Scientist: The target is a RelE/ParE family toxin from a type II toxin-antitoxin system in Pseudonocardiaceae. Its sequence is: MRQPIWRYYEAPGGGQTAAREIAKELGGDVRLVAKLAGLQDRITSGETLPRDCTPLGDGLVEARLSVQRNEWRLFYAVREDGLVLLALCFAAKKSQTIPRMIKQARKRLAEWDRRV

The starting design is a 75-residue minibinder: QRRRRAEEFLRRIARIFNRLLTLLILLALMIIFKRADRKDGKGADKIIERVQKIFQELRDAFQDKFQKLLRKVEQ

This is the structural model for those sequences.
Amino acid sequence: MRQPIWRYYEAPGGGQTAAREIAKELGGDVRLVAKLAGLQDRITSGETLPRDCTPLGDGLVEARLSVQRNEWRLFYAVREDGLVLLALCFAAKKSQTIPRMIKQARKRLAEWDRRV
Amino acid sequence: QRRRRAEEFLRRIARIFNRLLTLLILLALMIIFKRADRKDGKGADKIIERVQKIFQELRDAFQDKFQKLLRKVEQ
């Protein structure tokens, strides 16, 4: 069975992309890069730790990441029968509220689903 | 038992490869956006889309070879 692959949300016409947001949040911090890569790998392998993820329904998942005292959230969705892990939103908890992140993630996921 | 060990070894290699690809993608994202020559980042977005396509194709090719090797071990 094929392992799922990560894709990064990109709006039609550009401008609102998860990849850009991730790059901005990473900001050259190699520890954060390593931590995010590790989190994504554990999700891919199905070997998540107890505090890594909280399912939010309809395949949407809240993933947690911390480096020292700072916390981030990665919101992603499982799509294409489990073959795609779609990164929808990545933001520092101090910069954006969780409800706002979820709202953005749900909006992007709805747009993605309409492309079918 | 020997078959089981070979399967576990191949799966470990696949996991390491996937981890390295994820790390490389994240580093590429960071570097591309740090070096973007446009204010709104349109050039960077296009480069990132191309990079994601390349890594997706590479991951797909690796997965195909991995499945072929796994079947060979099972025989």

Where does it sit?

Colleague: Its first helix lies against target helices carrying Ala19, Leu26, Val33, Ala37 and Asp41. Its second reaches target Arg20 and follows the N-terminal strand, past Tyr8 and Ile5, toward Arg2. Every structure and binding effect here is computed, not measured.

Scientist: Take Leu26Arg/Met30Leu/Asp45Glu/Glu49Phe. Binder Leu26 and Met30 meet the hydrophobic patch around target Leu26 and Val33, Asp45 pairs with target Arg20, and Glu49 sits near the like-charged target Glu10. What happens?

Colleague: Computed binding goes down, so the start remains the parent sequence. The mutant has no reliable placement, leaving its contacts unknown. Arginine's charge may suit that patch poorly, but any of the changes could contribute.

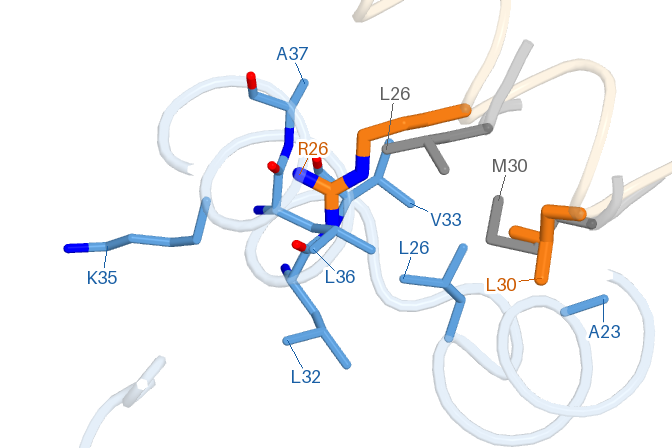
Leu26Arg/Met30Leu laid onto the earlier pose near target Leu26, Val33 and Leu36, with old side chains gray, new ones orange and target residues blue. Dashes in these pictures mark polar contacts in a single prediction; the text goes by what most predictions agree on, which may be fewer bonds.

Scientist: And Leu29Phe/Gln52Glu? Leu29, in the first helix, touches target Ala19, while Gln52, in the second, rests against target Tyr8.

Colleague: Predicted binding is much stronger, and this becomes the parent sequence. Phe29 reaches both Ala19 and Tyr8 on the target, and Glu52 adds a hydrogen bond to the Tyr8 backbone. The larger ring probably fills space between the target's helix and strand, though the credit may be shared.

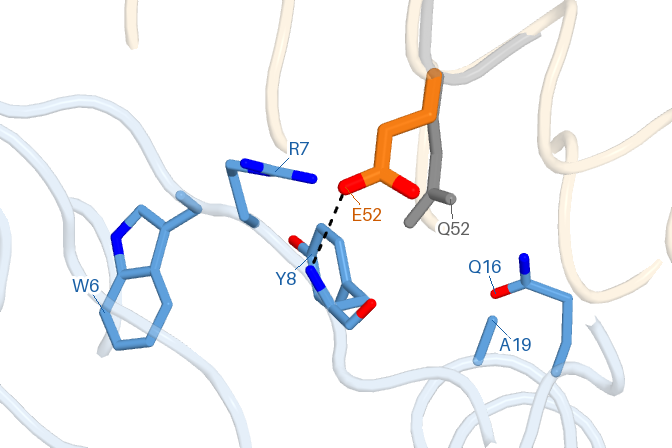
Gln52Glu beside target Arg7, Tyr8 and Gln16.

Scientist: In Met30Tyr/Asp45Glu, the methionine contacts target Leu26, Gly28 and Val33. The aspartate pairs with target Arg20 and hydrogen-bonds to the target's Gln16 backbone.

Colleague: The modelled interface deteriorates, and neither change stays. Tyr30 touches target Leu26 and Gly27 but misses Val33. Glu45 keeps the salt bridge, yet loses the backbone bond and lies against target Glu10. A rigid ring may fit less well than flexible methionine, or the longer acid may crowd a like charge.

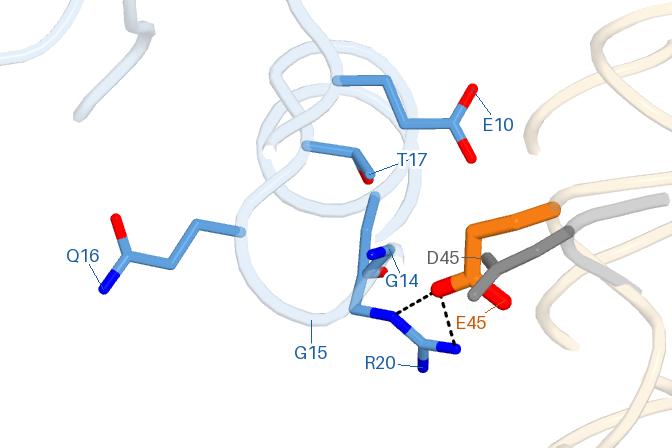
Asp45Glu near target Glu10, Gln16 and Arg20.

Scientist: How about Phe33Tyr/Gly41Glu? Phe33 covers target Ala19, Arg20 and Ala23, and Gly41 hydrogen-bonds to Arg20 through its own backbone.

Colleague: That pair is predicted to strengthen binding, and both carry forward. Tyr33 covers the same residues, while Glu41 lies along target Arg20 and forms a salt bridge. Giving that arginine another acidic partner is a plausible source of the gain.

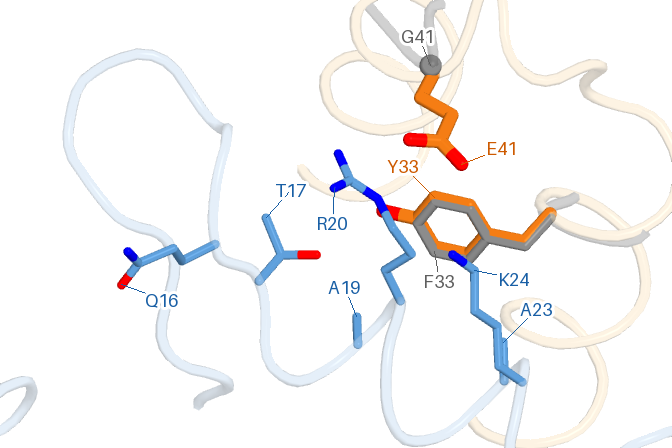
Phe33Tyr/Gly41Glu around target Ala19, Arg20 and Ala23.

Scientist: Consider Arg15Leu/Glu52Ala. Arg15 pairs with target Asp41 and Glu47 and hydrogen-bonds to target Ser45. Glu52 holds target Tyr8.

Colleague: The mutant is far less likely to bind, by the model, so the parent sequence stays. Leu15 only grazes target Gln3, Ala52 has no lasting contact, and binder Tyr33, Glu41 and Gln56 also lose packing. Neither new side chain can hydrogen-bond, so both helices probably lose an anchor.

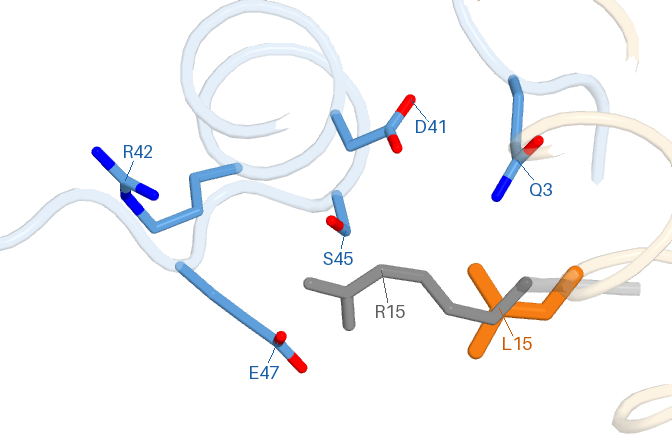
Arg15Leu near target Gln3, Asp41, Ser45 and Glu47.

Scientist: What does Leu27Ile/Arg59Gln do? Leu27 leans on target Val33, and Arg59 on target Ile5.

Colleague: Computed binding holds about level, and the changes are not kept. Each new residue only brushes its former partner, suggesting that these contacts contribute little in this parent sequence.

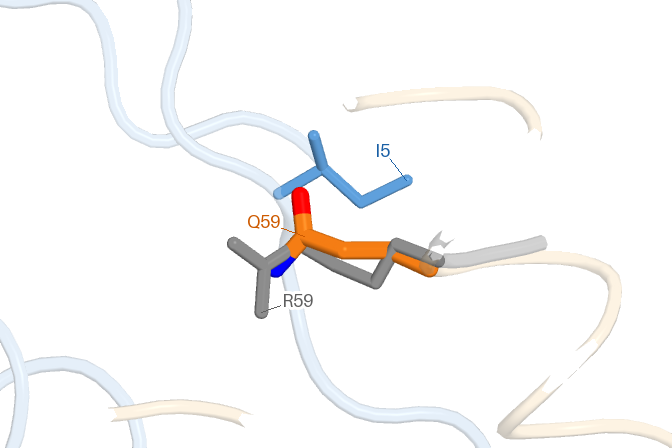
Arg59Gln beside target Ile5.

Scientist: Then there is Leu23Ala/Glu52Asn/Gln63Asn/Glu74Arg. Leu23 touches target Val33 and Ala37, Glu52 bonds to the target's Tyr8 backbone, and Gln63 meets target Arg2 and the Gln3 backbone. Glu74 has no regular partner.

Colleague: Predicted binding is essentially unchanged, so the parent sequence stands. Ala23 and Asn63 make only faint contact, and Arg74 stays free. Asn52 hydrogen-bonds to target Gln16 instead, and binder Asp45 and Ile48 settle against that glutamine, perhaps offsetting the losses.

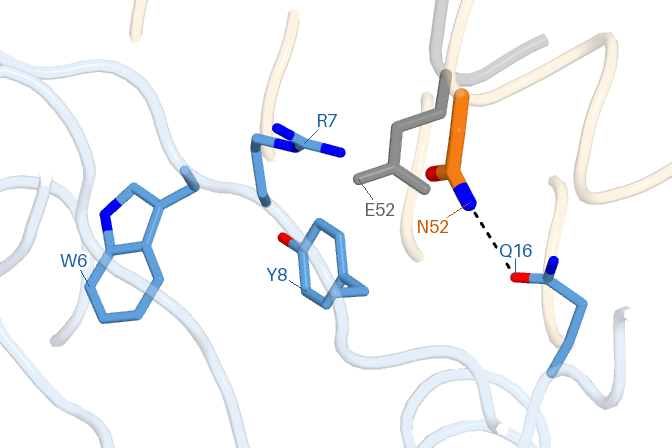
Glu52Asn near target Tyr8 and Gln16.

Scientist: What about Thr22His/Leu26Phe, in the first helix? Thr22 sits against target Ala37 and Gln40, and binder Leu26 against target Leu36 and Ala37.

Colleague: Computed binding drops sharply, and both are discarded. His22 hydrogen-bonds to target Gln40 and Asp41, and Phe26 additionally reaches target Ile22, Leu26 and Val33. However, binder Arg15 loses its hold on target Asp41 and Ser45. The bulkier pair may shift the helix, costing more than the added contacts return.

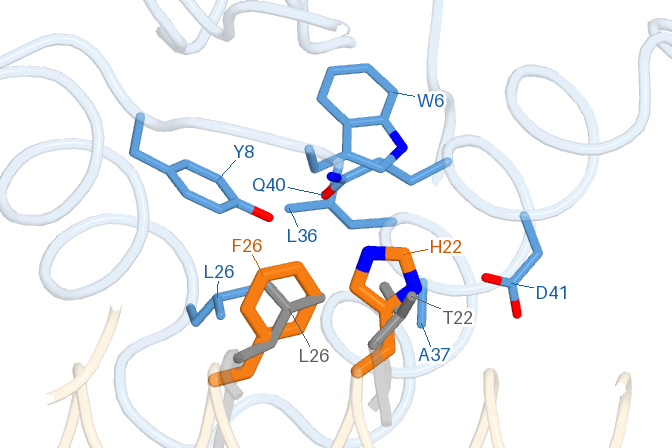
Thr22His/Leu26Phe beside target Leu36, Ala37, Gln40 and Asp41.

Scientist: Glu49Arg/Phe55Tyr/Asp60Glu alters the second helix. Glu49 is close to target Glu10, Phe55 has no consistent contact, and Asp60 skims target Arg2 and Ile5.

Colleague: The modelled interface improves, making this the parent sequence. Arg49 forms a salt bridge with target Glu10, Tyr55 lies against target Ile5 and Trp6, and Glu60 touches Ile5. Binder Arg59 also gains a hydrogen bond to the target's Pro4 backbone. Turning repulsion into attraction probably helps, as may the fuller coverage of the strand.

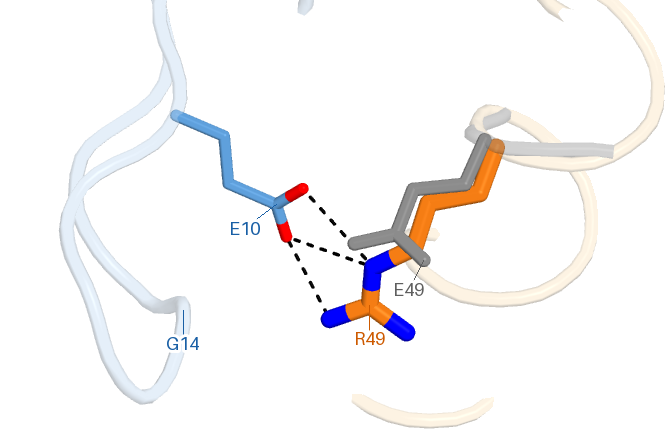
Glu49Arg beside target Glu10 and Gly14.

Scientist: How does Ala14Arg/Leu23Ala/Gln56Ile/Gln67Asp fare? Ala14 has no regular partner, and Leu23 touches target Val33 and Ala37. Gln56 contacts target Arg7, and Gln67 bonds to the target's Met1 backbone.

Colleague: Predicted binding is stronger, and all four carry forward. Arg14 now bonds to the target's Met1 backbone and lies against its Gln3, while Asp67 pairs with target Arg2. Ile56 keeps the Arg7 contact, and Ala23 hardly reaches the target. The gain may come from securing the target's N-terminus with both helices.

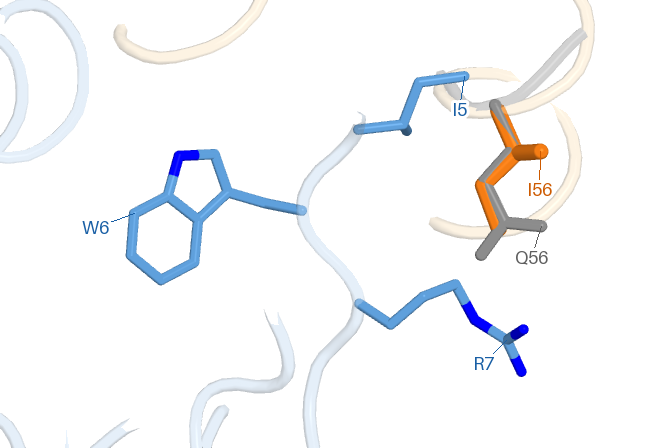
Gln56Ile beside target Ile5, Trp6 and Arg7.

Scientist: Take Arg59Gln/Gln63Asn. Arg59 contacts target Ile5 and the Pro4 backbone, while Gln63 contacts target Arg2 and the Gln3 backbone.

Colleague: These are predicted to weaken binding and are left behind. Gln59 still touches Ile5 but bonds to the target's Trp6 backbone instead. Asn63 keeps the Gln3 bond and loses Arg2. Binder Arg14 also lets go of target Met1, and Tyr55 of target Ile5, so the shorter side chains may loosen the hold on this end.

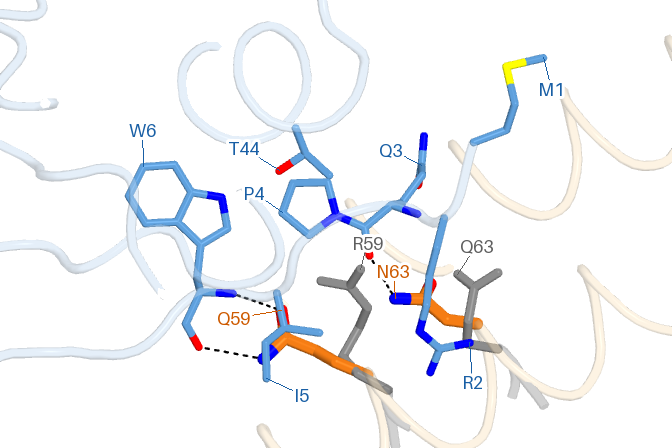
Arg59Gln/Gln63Asn along target Arg2, Gln3, Pro4, Ile5 and Trp6.

Scientist: And Ile48Met/Arg59Gln? Ile48 just grazes target Ala19, and Arg59 has its Pro4 and Ile5 contacts.

Colleague: Computed binding goes down, leaving the parent sequence in place. Met48 makes fuller contact with Ala19, but Gln59 lacks the Pro4 bond and binder Tyr55 again leaves target Ile5. Arg59Gln was tolerated earlier alongside Leu27Ile, before that bond and Tyr55 were present, so the arginine's value may depend on its neighbours.

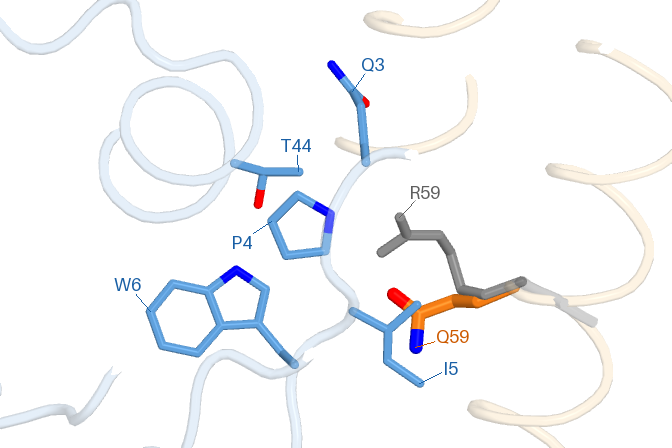
Arg59Gln near target Pro4, Ile5 and Trp6.

Scientist: What comes of Ala61Lys/Arg71Glu? Neither second-helix residue regularly touches the target.

Colleague: The modelled interface is no better or worse, and the parent sequence stays. Lys61 and Glu71 also remain clear of the target, which probably explains why their charges matter so little.

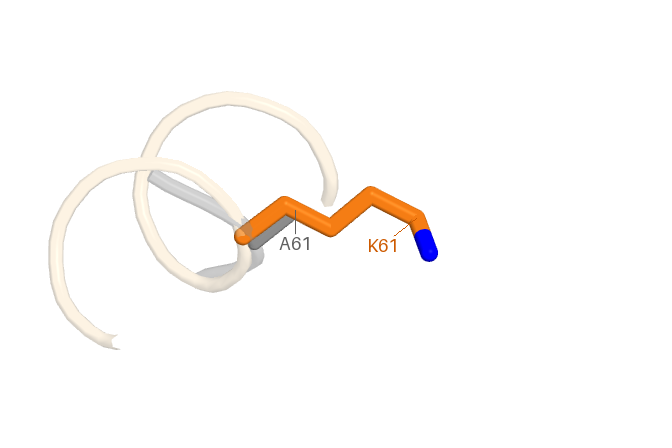
Ala61Lys, with no target residue close enough to be drawn.

Scientist: Met30Ile/Ile48Met/Arg59Gln combines that earlier pair, facing target Ala19, Pro4 and Ile5, with a change at the methionine touching target Leu26, Gly28 and Val33.

Colleague: It is less likely to bind, by the model, and is not adopted. Ile30 keeps target Leu26 and Gly28 but misses Val33. Met48 meets Ala19, while the Pro4 bond and Tyr55's contact with Ile5 disappear again. The other two changes already lower predicted binding together, so I cannot blame the isoleucine.

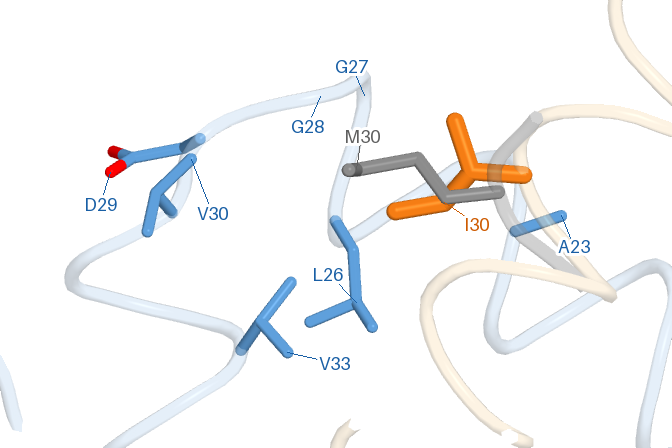
Met30Ile near target Leu26, Gly28 and Val33.

Scientist: In Arg19Ile/Ile54Phe, the arginine forms a salt bridge with target Asp41, whereas Ile54 has no lasting contact. Does the swap matter?

Colleague: Predicted binding hardly moves, and neither is kept. Ile19 lies against target Ala37 and Asp41, while Phe54 stays off the interface. Hydrophobic packing may make up for the missing salt bridge.

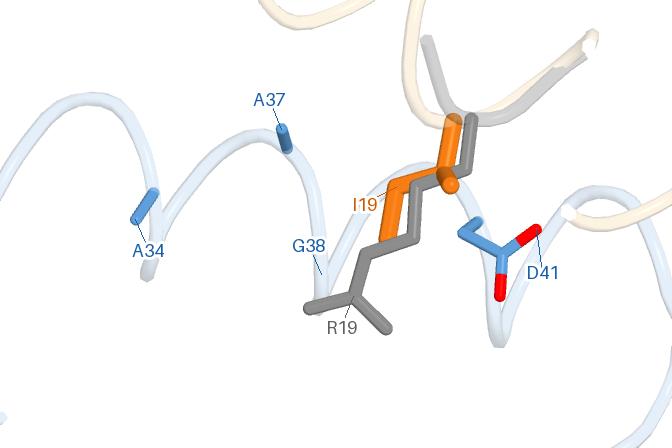
Arg19Ile beside target Ala37 and Asp41.

Scientist: How about Arg14Asp/Phe29Met/Leu70Tyr? Arg14 holds target Met1 and Gln3, Phe29 meets target Tyr8 and Ala19, and Leu70 has no regular partner.

Colleague: Predicted binding is weaker, so the parent sequence remains. Asp14 loses the Met1 bond and only brushes Gln3. Met29 keeps the ring's partners and adds target Ile22, and Tyr70 stays free. Aspartate cannot donate a hydrogen bond as arginine does, making it a likely cause, though losing the aromatic ring could also count.

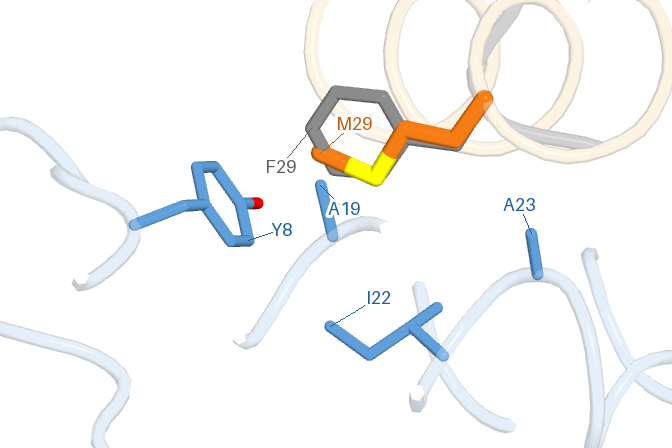
Phe29Met among target Tyr8, Ala19 and Ile22.

Scientist: And Arg14Asp/Gln63Lys? Arg14 bonds to the target's Met1 backbone, while Gln63 touches target Arg2 and bonds to the Gln3 backbone.

Colleague: The modelled interface deteriorates, and both are dropped. Asp14 and Lys63 merely skim the target's N-terminus, and binder Asp67 loses its salt bridge to target Arg2. The missing backbone bonds probably matter, and lysine may also be unwelcome near that arginine.

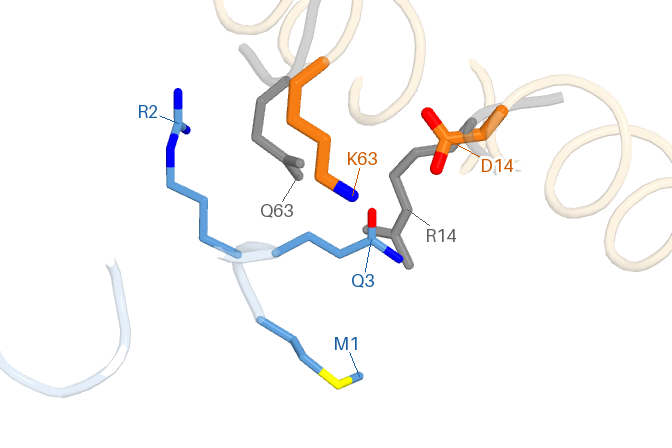
Arg14Asp/Gln63Lys near target Met1, Arg2 and Gln3.

Scientist: Consider Glu41Tyr/Glu52Lys. Glu41 pairs with target Arg20, while Glu52 pairs with target Arg7 and holds target Tyr8, including its backbone.

Colleague: Computed binding stays about where it was, as does the parent sequence. Tyr41 lies against Arg20 without a salt bridge. Lys52 keeps the Tyr8 contacts and pairs with target Glu10 instead. With both an acid and a base in reach, binder position 52 seems able to use either charge.

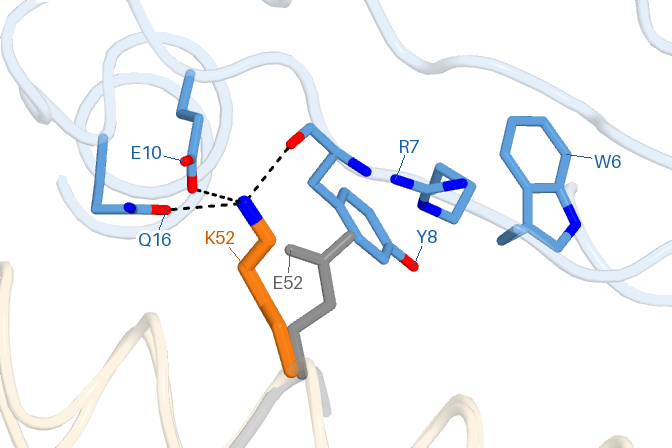
Glu52Lys near target Arg7, Tyr8 and Glu10.

Scientist: What does Leu26Lys/Tyr33Leu do? Binder Leu26 rests on target Leu36 and Ala37, and Tyr33 covers target Ala19, Arg20 and Ala23.

Colleague: It is predicted to weaken binding and is not retained. Lys26 keeps leucine's partners, adds target Ile22 and Leu26, and hydrogen-bonds to target Gln40. Leu33 loses Ala19. One hydrogen bond may not repay placing a charge among hydrophobic residues, and the smaller side chain at 33 may add to the cost.

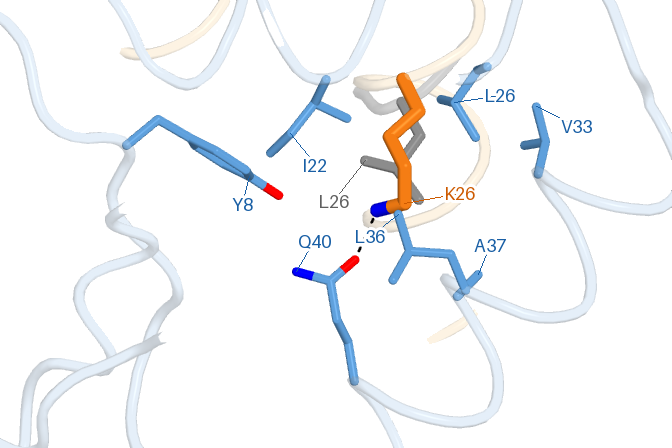
Leu26Lys among target Ile22, Leu26, Leu36, Ala37 and Gln40.

Scientist: Which design comes out best overall?

Colleague: The parent sequence left by Ala14Arg/Leu23Ala/Gln56Ile/Gln67Asp, which also carries Leu29Phe/Gln52Glu, Phe33Tyr/Gly41Glu and Glu49Arg/Phe55Tyr/Asp60Glu. Its predicted binding is much stronger than the start's, with a confidently modelled interface. Its sequence is: QRRRRAEEFLRRIRRIFNRLLTALILLAFMIIYKRADRKDEKGADKIIRRVEKIYIELREAFQDKFDKLLRKVEQ

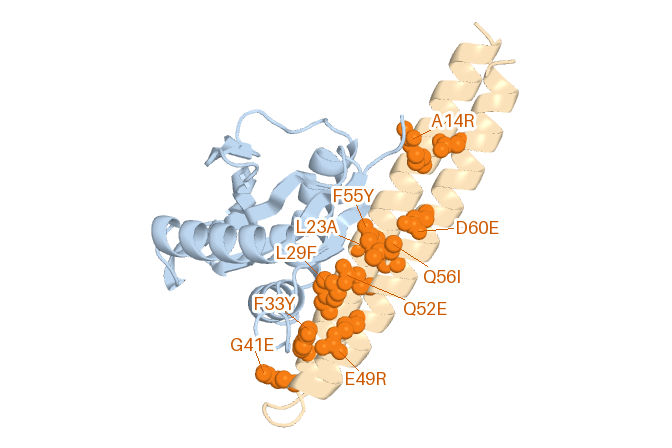
The whole final complex, with the target pale blue, the binder pale orange and side chains that differ from the start as orange spheres.

Scientist: So what does this target want from a binder?

Colleague: The predictions favor a hydrophobic centre bordered by matched charges and backbone hydrogen bonds, though the changes came in groups, so individual roles are inferred. On the first helix, they favor a small residue at 22, leucine at 26 and methionine at 30 against the target's helical patch, with aromatic rings at 29 and 33 around target Ala19. Binder Arg15 suits target Asp41 and Glu47, and Arg14 reaches the target's N-terminal backbone.

On the second helix, they favor acids at 41 and 45 for target Arg20, although tyrosine at 41 is tolerated alongside Lys52. Acids at 64 and 67 suit target Arg2, and arginine at 49 suits target Glu10. A hydrogen-bonding side chain at 52, together with Tyr55, Arg59 and Gln63, holds the target's strand and the loop before it.

The predictions argue against charge at binder position 26, added bulk at 22 and 26 together, an acid at 14, removing the polar groups at 15 and 52 together, and shortening Arg59 once it bonds to the target's backbone. Binder positions 19, 23, 54, 61, 71 and 74 appear more forgiving.